Designing an antibody against a bacterial helix-turn-helix protein

The target is a helix-turn-helix protein from bacteria: MDKKEKIKQDFGSHLQKLRVSKDLSIRKLASRSNLEYSQVQRIEQGKVNITLSTIHALAEGLEISTAELFTY

The starting antibody Fv, with each chain numbered sequentially: VH: QVQLVQSGAEVKKPGSSVKVSCKASGYTFTDYAIHWVRQAPGQGLEWMGVIDLIDDEIDYNQRFKGRVTITADESTSTAYMELSSLRSEDTAVYYCAREDPSSRALDYWGQGTLVTVSS VL: DIVMTQTPLSLSVTPGQPASISCRSSRSVLSIQGNTLLHWYLQKPGQSPQLLIYKVSNRFIGVPDRFSGSGSGTDFTLKISRVEAEDVGVYYCSQNLHEPITFGQGTKLEIK

A model of the two together, with the target as the first chain:
Amino acid sequence: MDKKEKIKQDFGSHLQKLRVSKDLSIRKLASRSNLEYSQVQRIEQGKVNITLSTIHALAEGLEISTAELFTY
Amino acid sequence: QVQLVQSGAEVKKPGSSVKVSCKASGYTFTDYAIHWVRQAPGQGLEWMGVIDLIDDEIDYNQRFKGRVTITADESTSTAYMELSSLRSEDTAVYYCAREDPSSRALDYWGQGTLVTVSS
Amino acid sequence: DIVMTQTPLSLSVTPGQPASISCRSSRSVLSIQGNTLLHWYLQKPGQSPQLLIYKVSNRFIGVPDRFSGSGSGTDFTLKISRVEAEDVGVYYCSQNLHEPITFGQGTKLEIK
């Protein structure tokens, strides 16, 4: 498996687990993050190399630190 | 040709429930989301909730305080909205509408279902 | 909840004349992806709403080019360059970046 693809897949899986643990739908997390829900879908599927601004948006929507977002 | 055909008008008593159906045709049902929007007589549009059939996720407008249940049957390409504990102010036309993921707009709407709540 | 405020709420227009409807959102409806999720619908008398304009300025299929949308930030405008009798109805702006999805109060367009 390509290293870049694994990084995206591992983050996507972790994001999904965090979101579900907080009882949030994809649409609800997107709404709280000022993101489009299709972007959250693609991130969780491991299809996106996300930007720094998106990382901060997700952390804000989940109400966690950016450090916690990468603890996996 | 995309079509959303809703069930017929209903007259209900306060405290009862109503379930409105929305049968979709002319597109791949599971590639889109279905929203429910209502309109009281002479009033504007109020969003009730959404079922996203891509991931089977459902979100509700909190104003309905758990009185709304949205479901779908993929085998019949039909979405349903059930509103419980009906009150007179729930008298409205109830619409289903399809969200196109590219435009993000409600591009096709059902014909509407009048629900009248009276004693 | 994002409040969508339309002005005017009622508009009476001589056929062939232009019409303009304003919509203001209480907060930005611009996504981090750069899309402004602001849409316009028309509800003709006795009918369901129909999509006219999506994402500020894009005409939906079959919508005549006399309809145009513009705006940025929190201020948006729907224009009809030459009003026709078939344009009668109630116009709604809407945002769907944030839940709950919200609509303006509606602008009733009539022919005088």

All structures and effects described here come from a structure prediction model, not from measurement, and real binding may differ.

Light-chain Glu99 forms a salt bridge with target Lys28, and its backbone hydrogen-bonds to target Ser31. What happens with Glu99Ile?

Result: The design is predicted to bind more tightly and becomes the incumbent. Isoleucine keeps the backbone bond and lies against target Arg27 and Lys28, while heavy-chain Glu99 and light-chain Leu97 lose contacts. The long hydrocarbon stems of arginine and lysine may offer enough nonpolar surface to make up for the salt bridge.

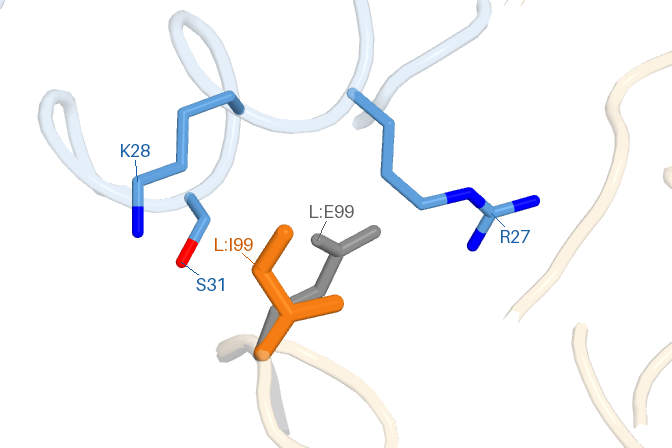
Light-chain Glu99Ile near target Arg27, Lys28 and Ser31, with the old side chain gray, the new one orange and target residues blue. Dashes in these pictures mark polar contacts in a single prediction; the discussion ignores those that don't recur across predictions.

In the heavy chain, Ala33 grazes target Arg27, Asp59 hydrogen-bonds to target Ser25, and Glu99 forms a salt bridge with that same arginine. How do Ala33Trp, Asp59Pro and Glu99Asp fare together?

Result: The predicted effect is strongly negative, and the model cannot settle on a binding position. Crowding, a lost hydrogen bond or a shorter acid could each contribute.

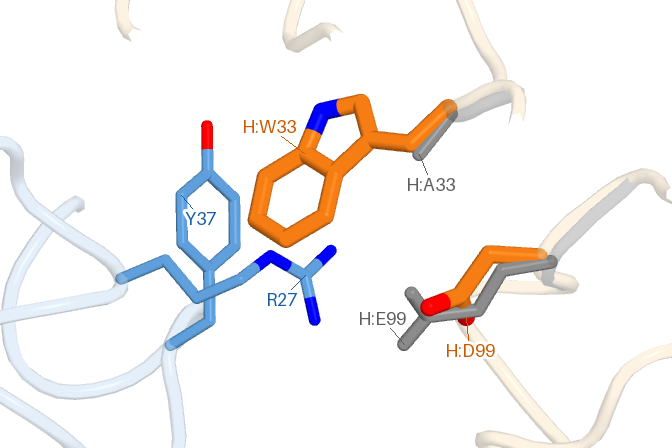
Heavy-chain Ala33Trp and Glu99Asp, overlaid on the earlier design's pose, with target Arg27 and Tyr37.

Light-chain Leu97 only brushes target Ser31, Asn34 and Leu35. What does the larger side chain of Leu97Phe do?

Result: Binding is predicted to be much weaker. The ring rests against target Asn34 and Leu35, and light-chain Gln33 gains a hydrogen bond to target Gln39, but light-chain Ile99 loses touch with target Lys28. The added bulk may disturb its own loop.

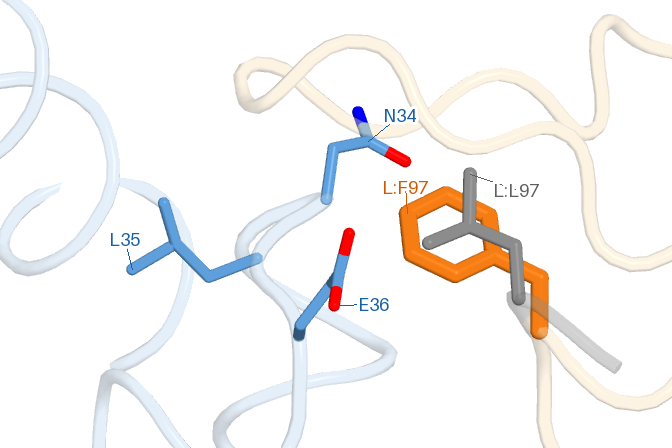
Light-chain Leu97Phe with target Asn34, Leu35 and Glu36.

Heavy-chain Arg104 sits near the like charge of target Arg27, light-chain Asn35 touches and hydrogen-bonds to target Glu36, and light-chain Leu97 still makes only glancing contact. What follows from combining heavy-chain Arg104Asn with light-chain Asn35Pro and Leu97Trp?

Result: This variant is predicted to bind far more weakly, with no reliable placement on the target. Proline cannot donate asparagine's hydrogen bond and tryptophan is bulkier than phenylalanine, but the step cannot separate the three mutations.

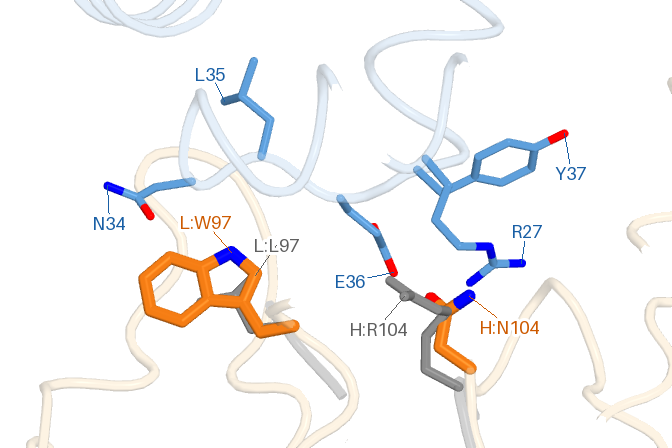
Light-chain Leu97Trp and heavy-chain Arg104Asn with target Arg27, Asn34, Leu35, Glu36 and Tyr37.

Heavy-chain Asp59 hydrogen-bonds to target Ser25. How does Asp59Tyr compare on its own?

Result: The predicted effect is large and negative. Tyrosine leans against target Lys28 and gives up the bond to the serine, suggesting that the site needs a short polar group.

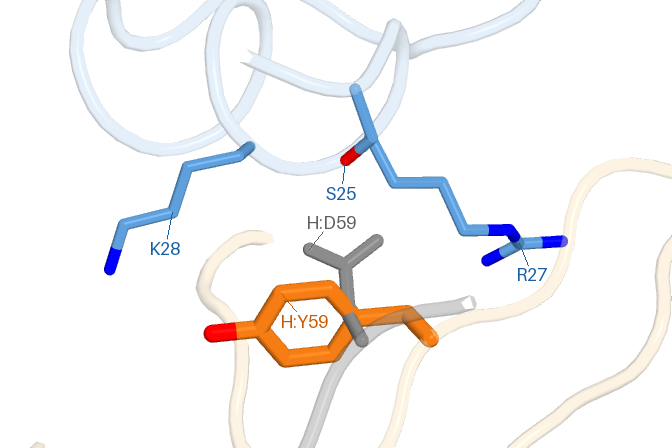
Heavy-chain Asp59Tyr with target Ser25, Arg27 and Lys28.

Heavy-chain Arg104 still lies close to target Arg27. What does Arg104Gln change?

Result: Tighter binding is predicted, making this the new incumbent. Glutamine contacts target Glu36 and hydrogen-bonds to the backbone of target Tyr37. It probably helps by removing repulsion between positive charges while remaining long and polar.

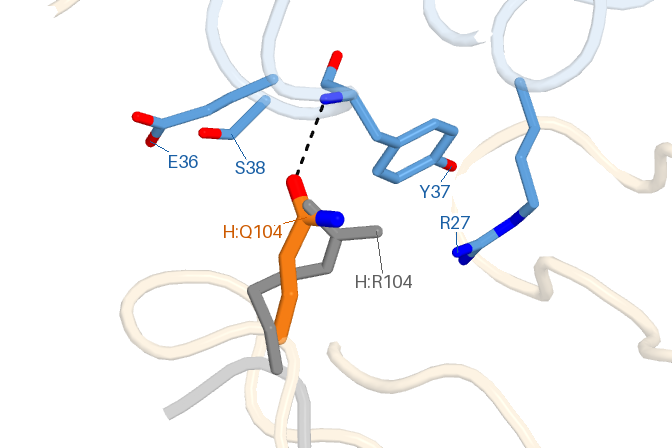
Heavy-chain Arg104Gln with target Arg27, Glu36, Tyr37 and Ser38.

Heavy-chain Glu57 forms a salt bridge with target Arg19, touches target Ser25 and hydrogen-bonds to the backbone of target Ile26. Heavy-chain Glu99 pairs with target Arg27, and light-chain Leu97 now rests against target Asn34. What comes of heavy-chain Glu57Leu and Glu99Gln plus light-chain Leu97Ile?

Result: The combination is predicted to bind more weakly. The new leucine meets target Ile26, the glutamine hydrogen-bonds to target Arg27 and touches Tyr37, and the isoleucine reaches target Asn34 and Leu35. Both salt bridges disappear, as do the hydrogen bonds from heavy-chain Asp55 to target Tyr37 and Gln41. Removing acids from a positive patch is a plausible cause, though no mutation is isolated.

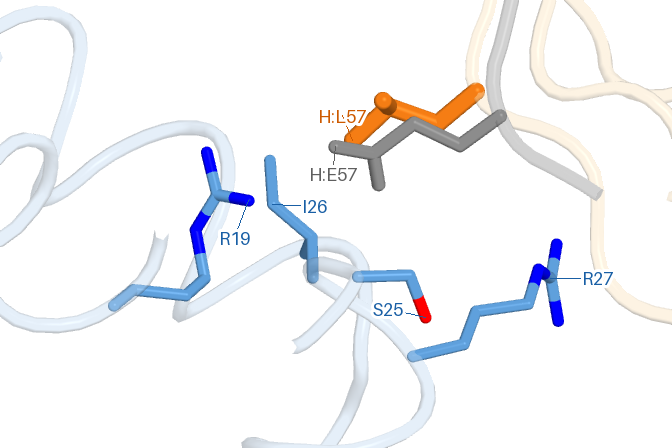
Heavy-chain Glu57Leu with target Arg19, Ser25, Ile26 and Arg27.

With heavy-chain Gln104 in place and light-chain Leu97 against target Asn34, how does Leu97Phe fare this time?

Result: Again the predicted effect is negative, though less severe. The ring contacts target Asn34 and Leu35, while hydrogen bonds are lost between light-chain Ile99 and target Ser31 and between heavy-chain Asp55 and target Tyr37. In both backgrounds, phenylalanine seems to gain contact at its neighbors' expense.

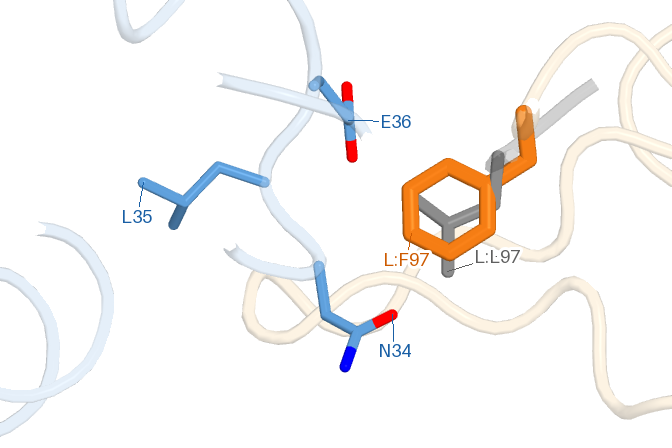
Light-chain Leu97Phe beside target Asn34, Leu35 and Glu36.

Heavy-chain Gln104 and light-chain Ser31 and Asn35 all touch target Glu36, and the latter two hydrogen-bond to it. What if they all turn positive, through heavy-chain Gln104Lys and light-chain Ser31Lys and Asn35Arg?

Result: Far weaker binding is predicted, and the pose becomes uncertain. Opposite charges attract, but several long cations around one glutamate may crowd and repel each other, and the heavy-chain lysine may bring back repulsion from target Arg27.

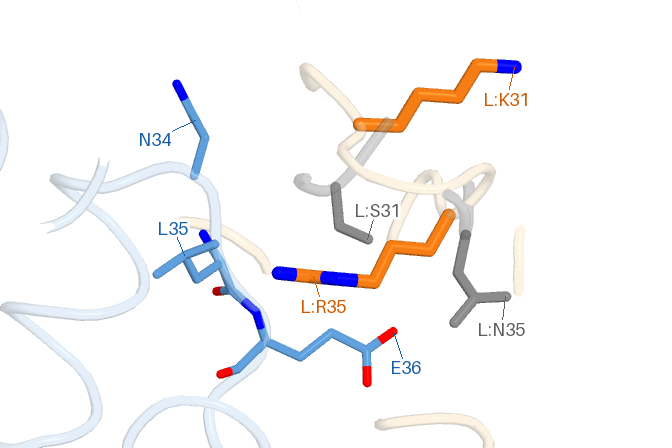
Light-chain Asn35Arg and Ser31Lys with target Asn34, Leu35 and Glu36.

Heavy-chain Gln104 hydrogen-bonds to the backbone of target Tyr37. Light-chain Gln33 does so to the backbone of target Glu36 and touches target Gln39, while light-chain His98 hydrogen-bonds to target Asn34 and the backbone of target Ser31. What do heavy-chain Gln104Arg and light-chain Gln33Asp and His98Phe do together?

Result: The predicted effect is sharply negative, with no dependable pose. Each mutation is a suspect: arginine restores a less favored residue, aspartate puts an acid beside target Glu36, and phenylalanine cannot make histidine's hydrogen bonds.

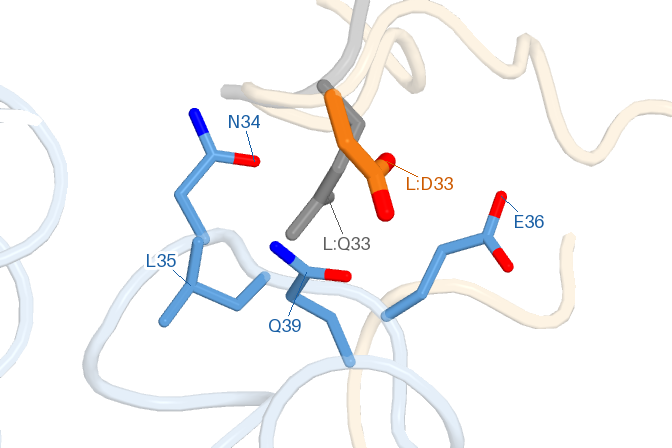
Light-chain Gln33Asp with target Asn34, Leu35, Glu36 and Gln39.

Heavy-chain Asp59 is still hydrogen-bonded to target Ser25. What happens when Asp59Asn removes its charge but keeps its shape?

Result: Predicted binding is about the same, and the incumbent stays. Asparagine preserves the bond. Taken with the tyrosine variant, this suggests that size and hydrogen bonding matter more here than charge.

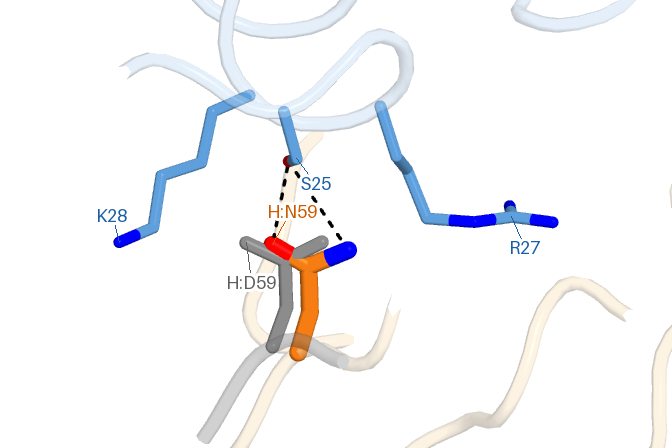
Heavy-chain Asp59Asn with target Ser25, Arg27 and Lys28.

Heavy-chain Asp52 forms a salt bridge with target Arg27 and touches target Tyr37. What does lengthening it with Asp52Glu do?

Result: The predicted effect is roughly neutral, so the mutation is not kept. The salt bridge survives, and heavy-chain Glu99 engages target Tyr37 as heavy-chain residues 52 and 55 lose contacts with it. Either acid appears to serve.

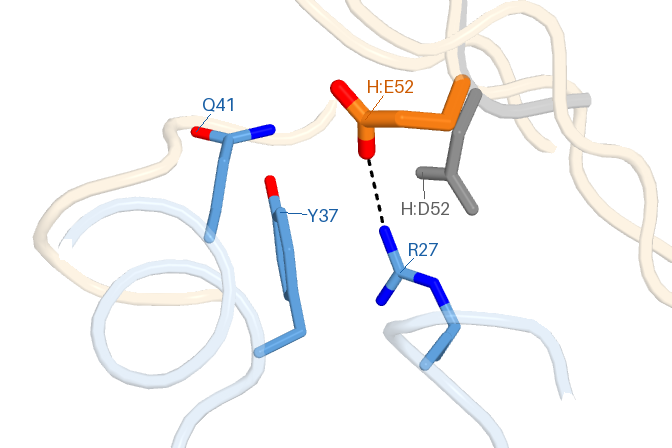
Heavy-chain Asp52Glu with target Arg27, Tyr37 and Gln41.

Heavy-chain Leu53 has no consistent target contact, heavy-chain Asp55 touches target Ile26 and hydrogen-bonds to target Tyr37 and Gln41, and light-chain Leu37 skims target Glu36. How do heavy-chain Leu53Phe and Asp55Leu fare with light-chain Leu37Phe?

Result: This design is predicted to bind more tightly, and all three mutations enter the incumbent. Heavy-chain Leu55 nestles against target Ile26, Tyr37 and Gln41, light-chain Phe37 meets target Glu36, and heavy-chain Phe53 still makes no lasting contact. Heavy-chain Glu99 gains a hydrogen bond to target Tyr37, while heavy-chain Gln104 loses its bond to that residue's backbone. Better nonpolar packing may explain the gain, but the credit cannot be divided.

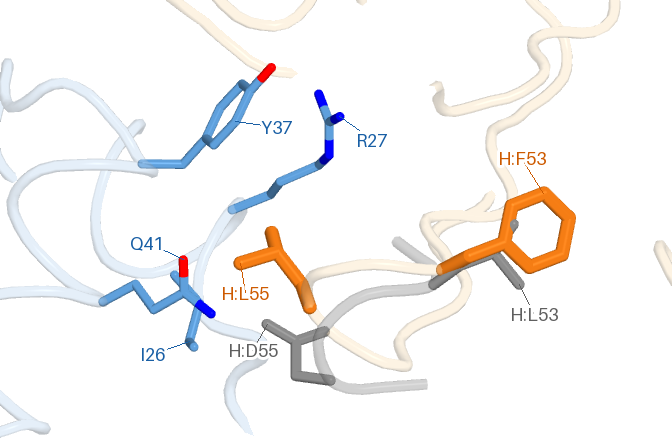
Heavy-chain Asp55Leu and Leu53Phe with target Ile26, Arg27, Tyr37 and Gln41.

Light-chain Ile32 lies against target Asn34 and Leu35 and shares a backbone-to-backbone hydrogen bond with that asparagine. What happens when Ile32Gly removes its side chain?

Result: Little change is predicted, and the incumbent stands. The packing goes but the backbone bond remains, so the side chain seems to add little.

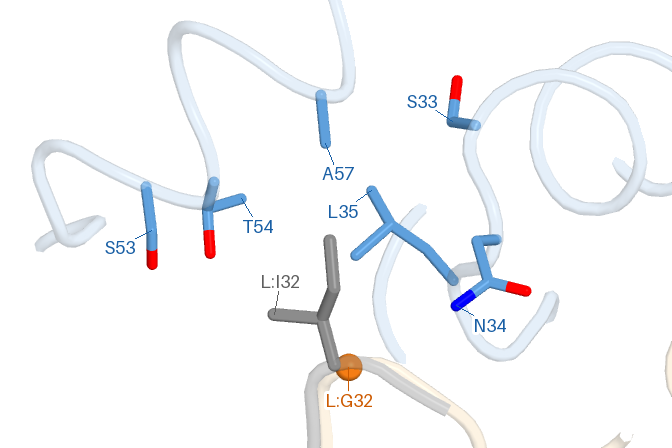
Light-chain Ile32Gly with target Ser33, Asn34, Leu35, Ser53, Thr54 and Ala57.

Heavy-chain Leu55 sits against target Ile26, Tyr37 and Gln41. How does Leu55Lys compare?

Result: The variant is predicted to bind more weakly. Lysine touches the same residues but brings a positive charge close to target Arg27, the likely cost.

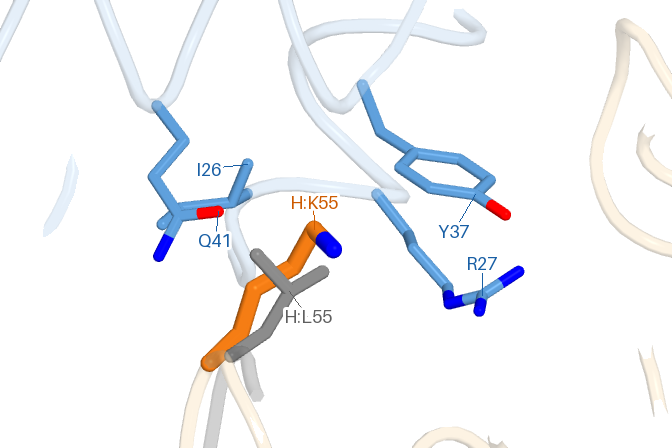
Heavy-chain Leu55Lys with target Ile26, Arg27, Tyr37 and Gln41.

Light-chain Ile99 contacts target Arg27 and keeps its backbone bond to target Ser31. What does Ile99Arg do?

Result: The predicted effect is strongly negative. Arginine retains the bond and touches both target residues, and other contacts appear elsewhere, yet repulsion from target Arg27 probably outweighs them.

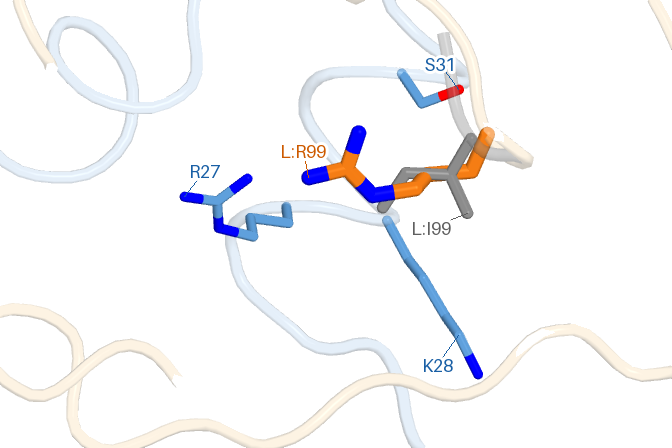
Light-chain Ile99Arg with target Arg27, Lys28 and Ser31.

From the same position against target Arg27, what happens if light-chain Ile99Glu restores the starting residue?

Result: Predicted binding hardly changes, so isoleucine stays. The salt bridge to target Lys28 returns, while heavy-chain Glu57 loses its bridge to target Arg19 and gains a hydrogen bond to the backbone of target Arg27. Isoleucine's earlier advantage seems to depend on the surrounding design, and the contacts do not clearly show why.

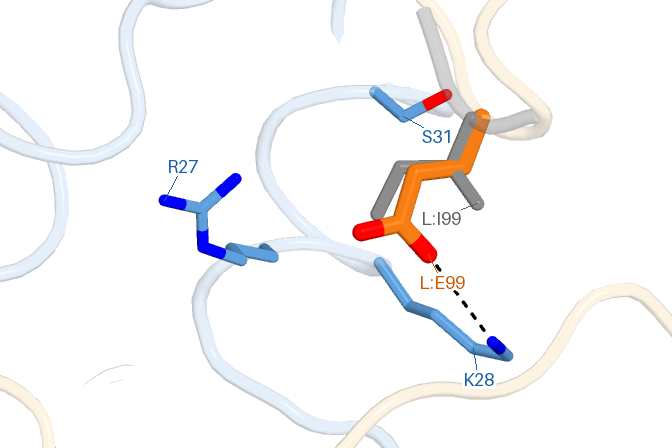
Light-chain Ile99Glu with target Arg27, Lys28 and Ser31.

The best design carries heavy-chain Leu53Phe, Asp55Leu and Arg104Gln with light-chain Leu37Phe and Glu99Ile. It is predicted to bind far more tightly than the start, with a confidently modelled interface.

Its sequence is: VH: QVQLVQSGAEVKKPGSSVKVSCKASGYTFTDYAIHWVRQAPGQGLEWMGVIDFILDEIDYNQRFKGRVTITADESTSTAYMELSSLRSEDTAVYYCAREDPSSQALDYWGQGTLVTVSS VL: DIVMTQTPLSLSVTPGQPASISCRSSRSVLSIQGNTFLHWYLQKPGQSPQLLIYKVSNRFIGVPDRFSGSGSGTDFTLKISRVEAEDVGVYYCSQNLHIPITFGQGTKLEIK

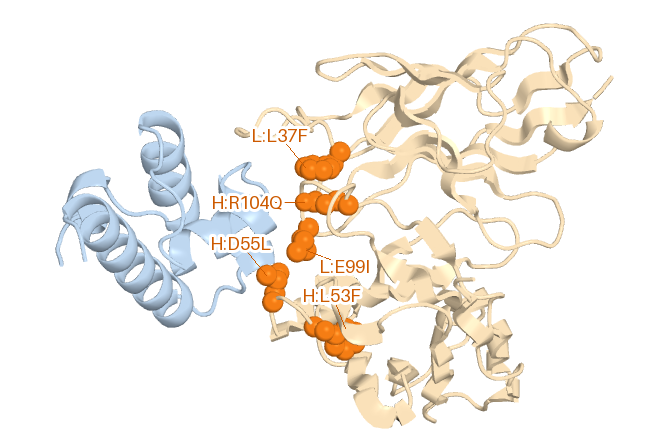
The final complex, with the target pale blue, the antibody pale orange and side chains that differ from the start as orange spheres.

What does this target want from a binder? Around target Arg19 and Arg27, the predictions favor acids at heavy-chain 52, 57 and 99, although the last two were changed only alongside other mutations. Near target Arg27, they also favor neutral glutamine at heavy-chain 104, leucine at heavy-chain 55 against target Ile26 and Tyr37, and isoleucine or glutamate at light-chain 99. Target Ser25 is best matched by a short hydrogen-bonding residue at heavy-chain 59, either aspartate or asparagine.

Around target Asn34 and Glu36, the favored designs keep neutral polar partners in light-chain Ser31, Gln33, Asn35 and His98, none of which was tested alone, and the best adds light-chain Phe37. At light-chain 32 the backbone appears to matter more than the side chain. The predictions weigh against bulky rings at heavy-chain 59 and light-chain 97, against clustering cations around target Glu36 and, most consistently, against new positive charge beside target Arg27.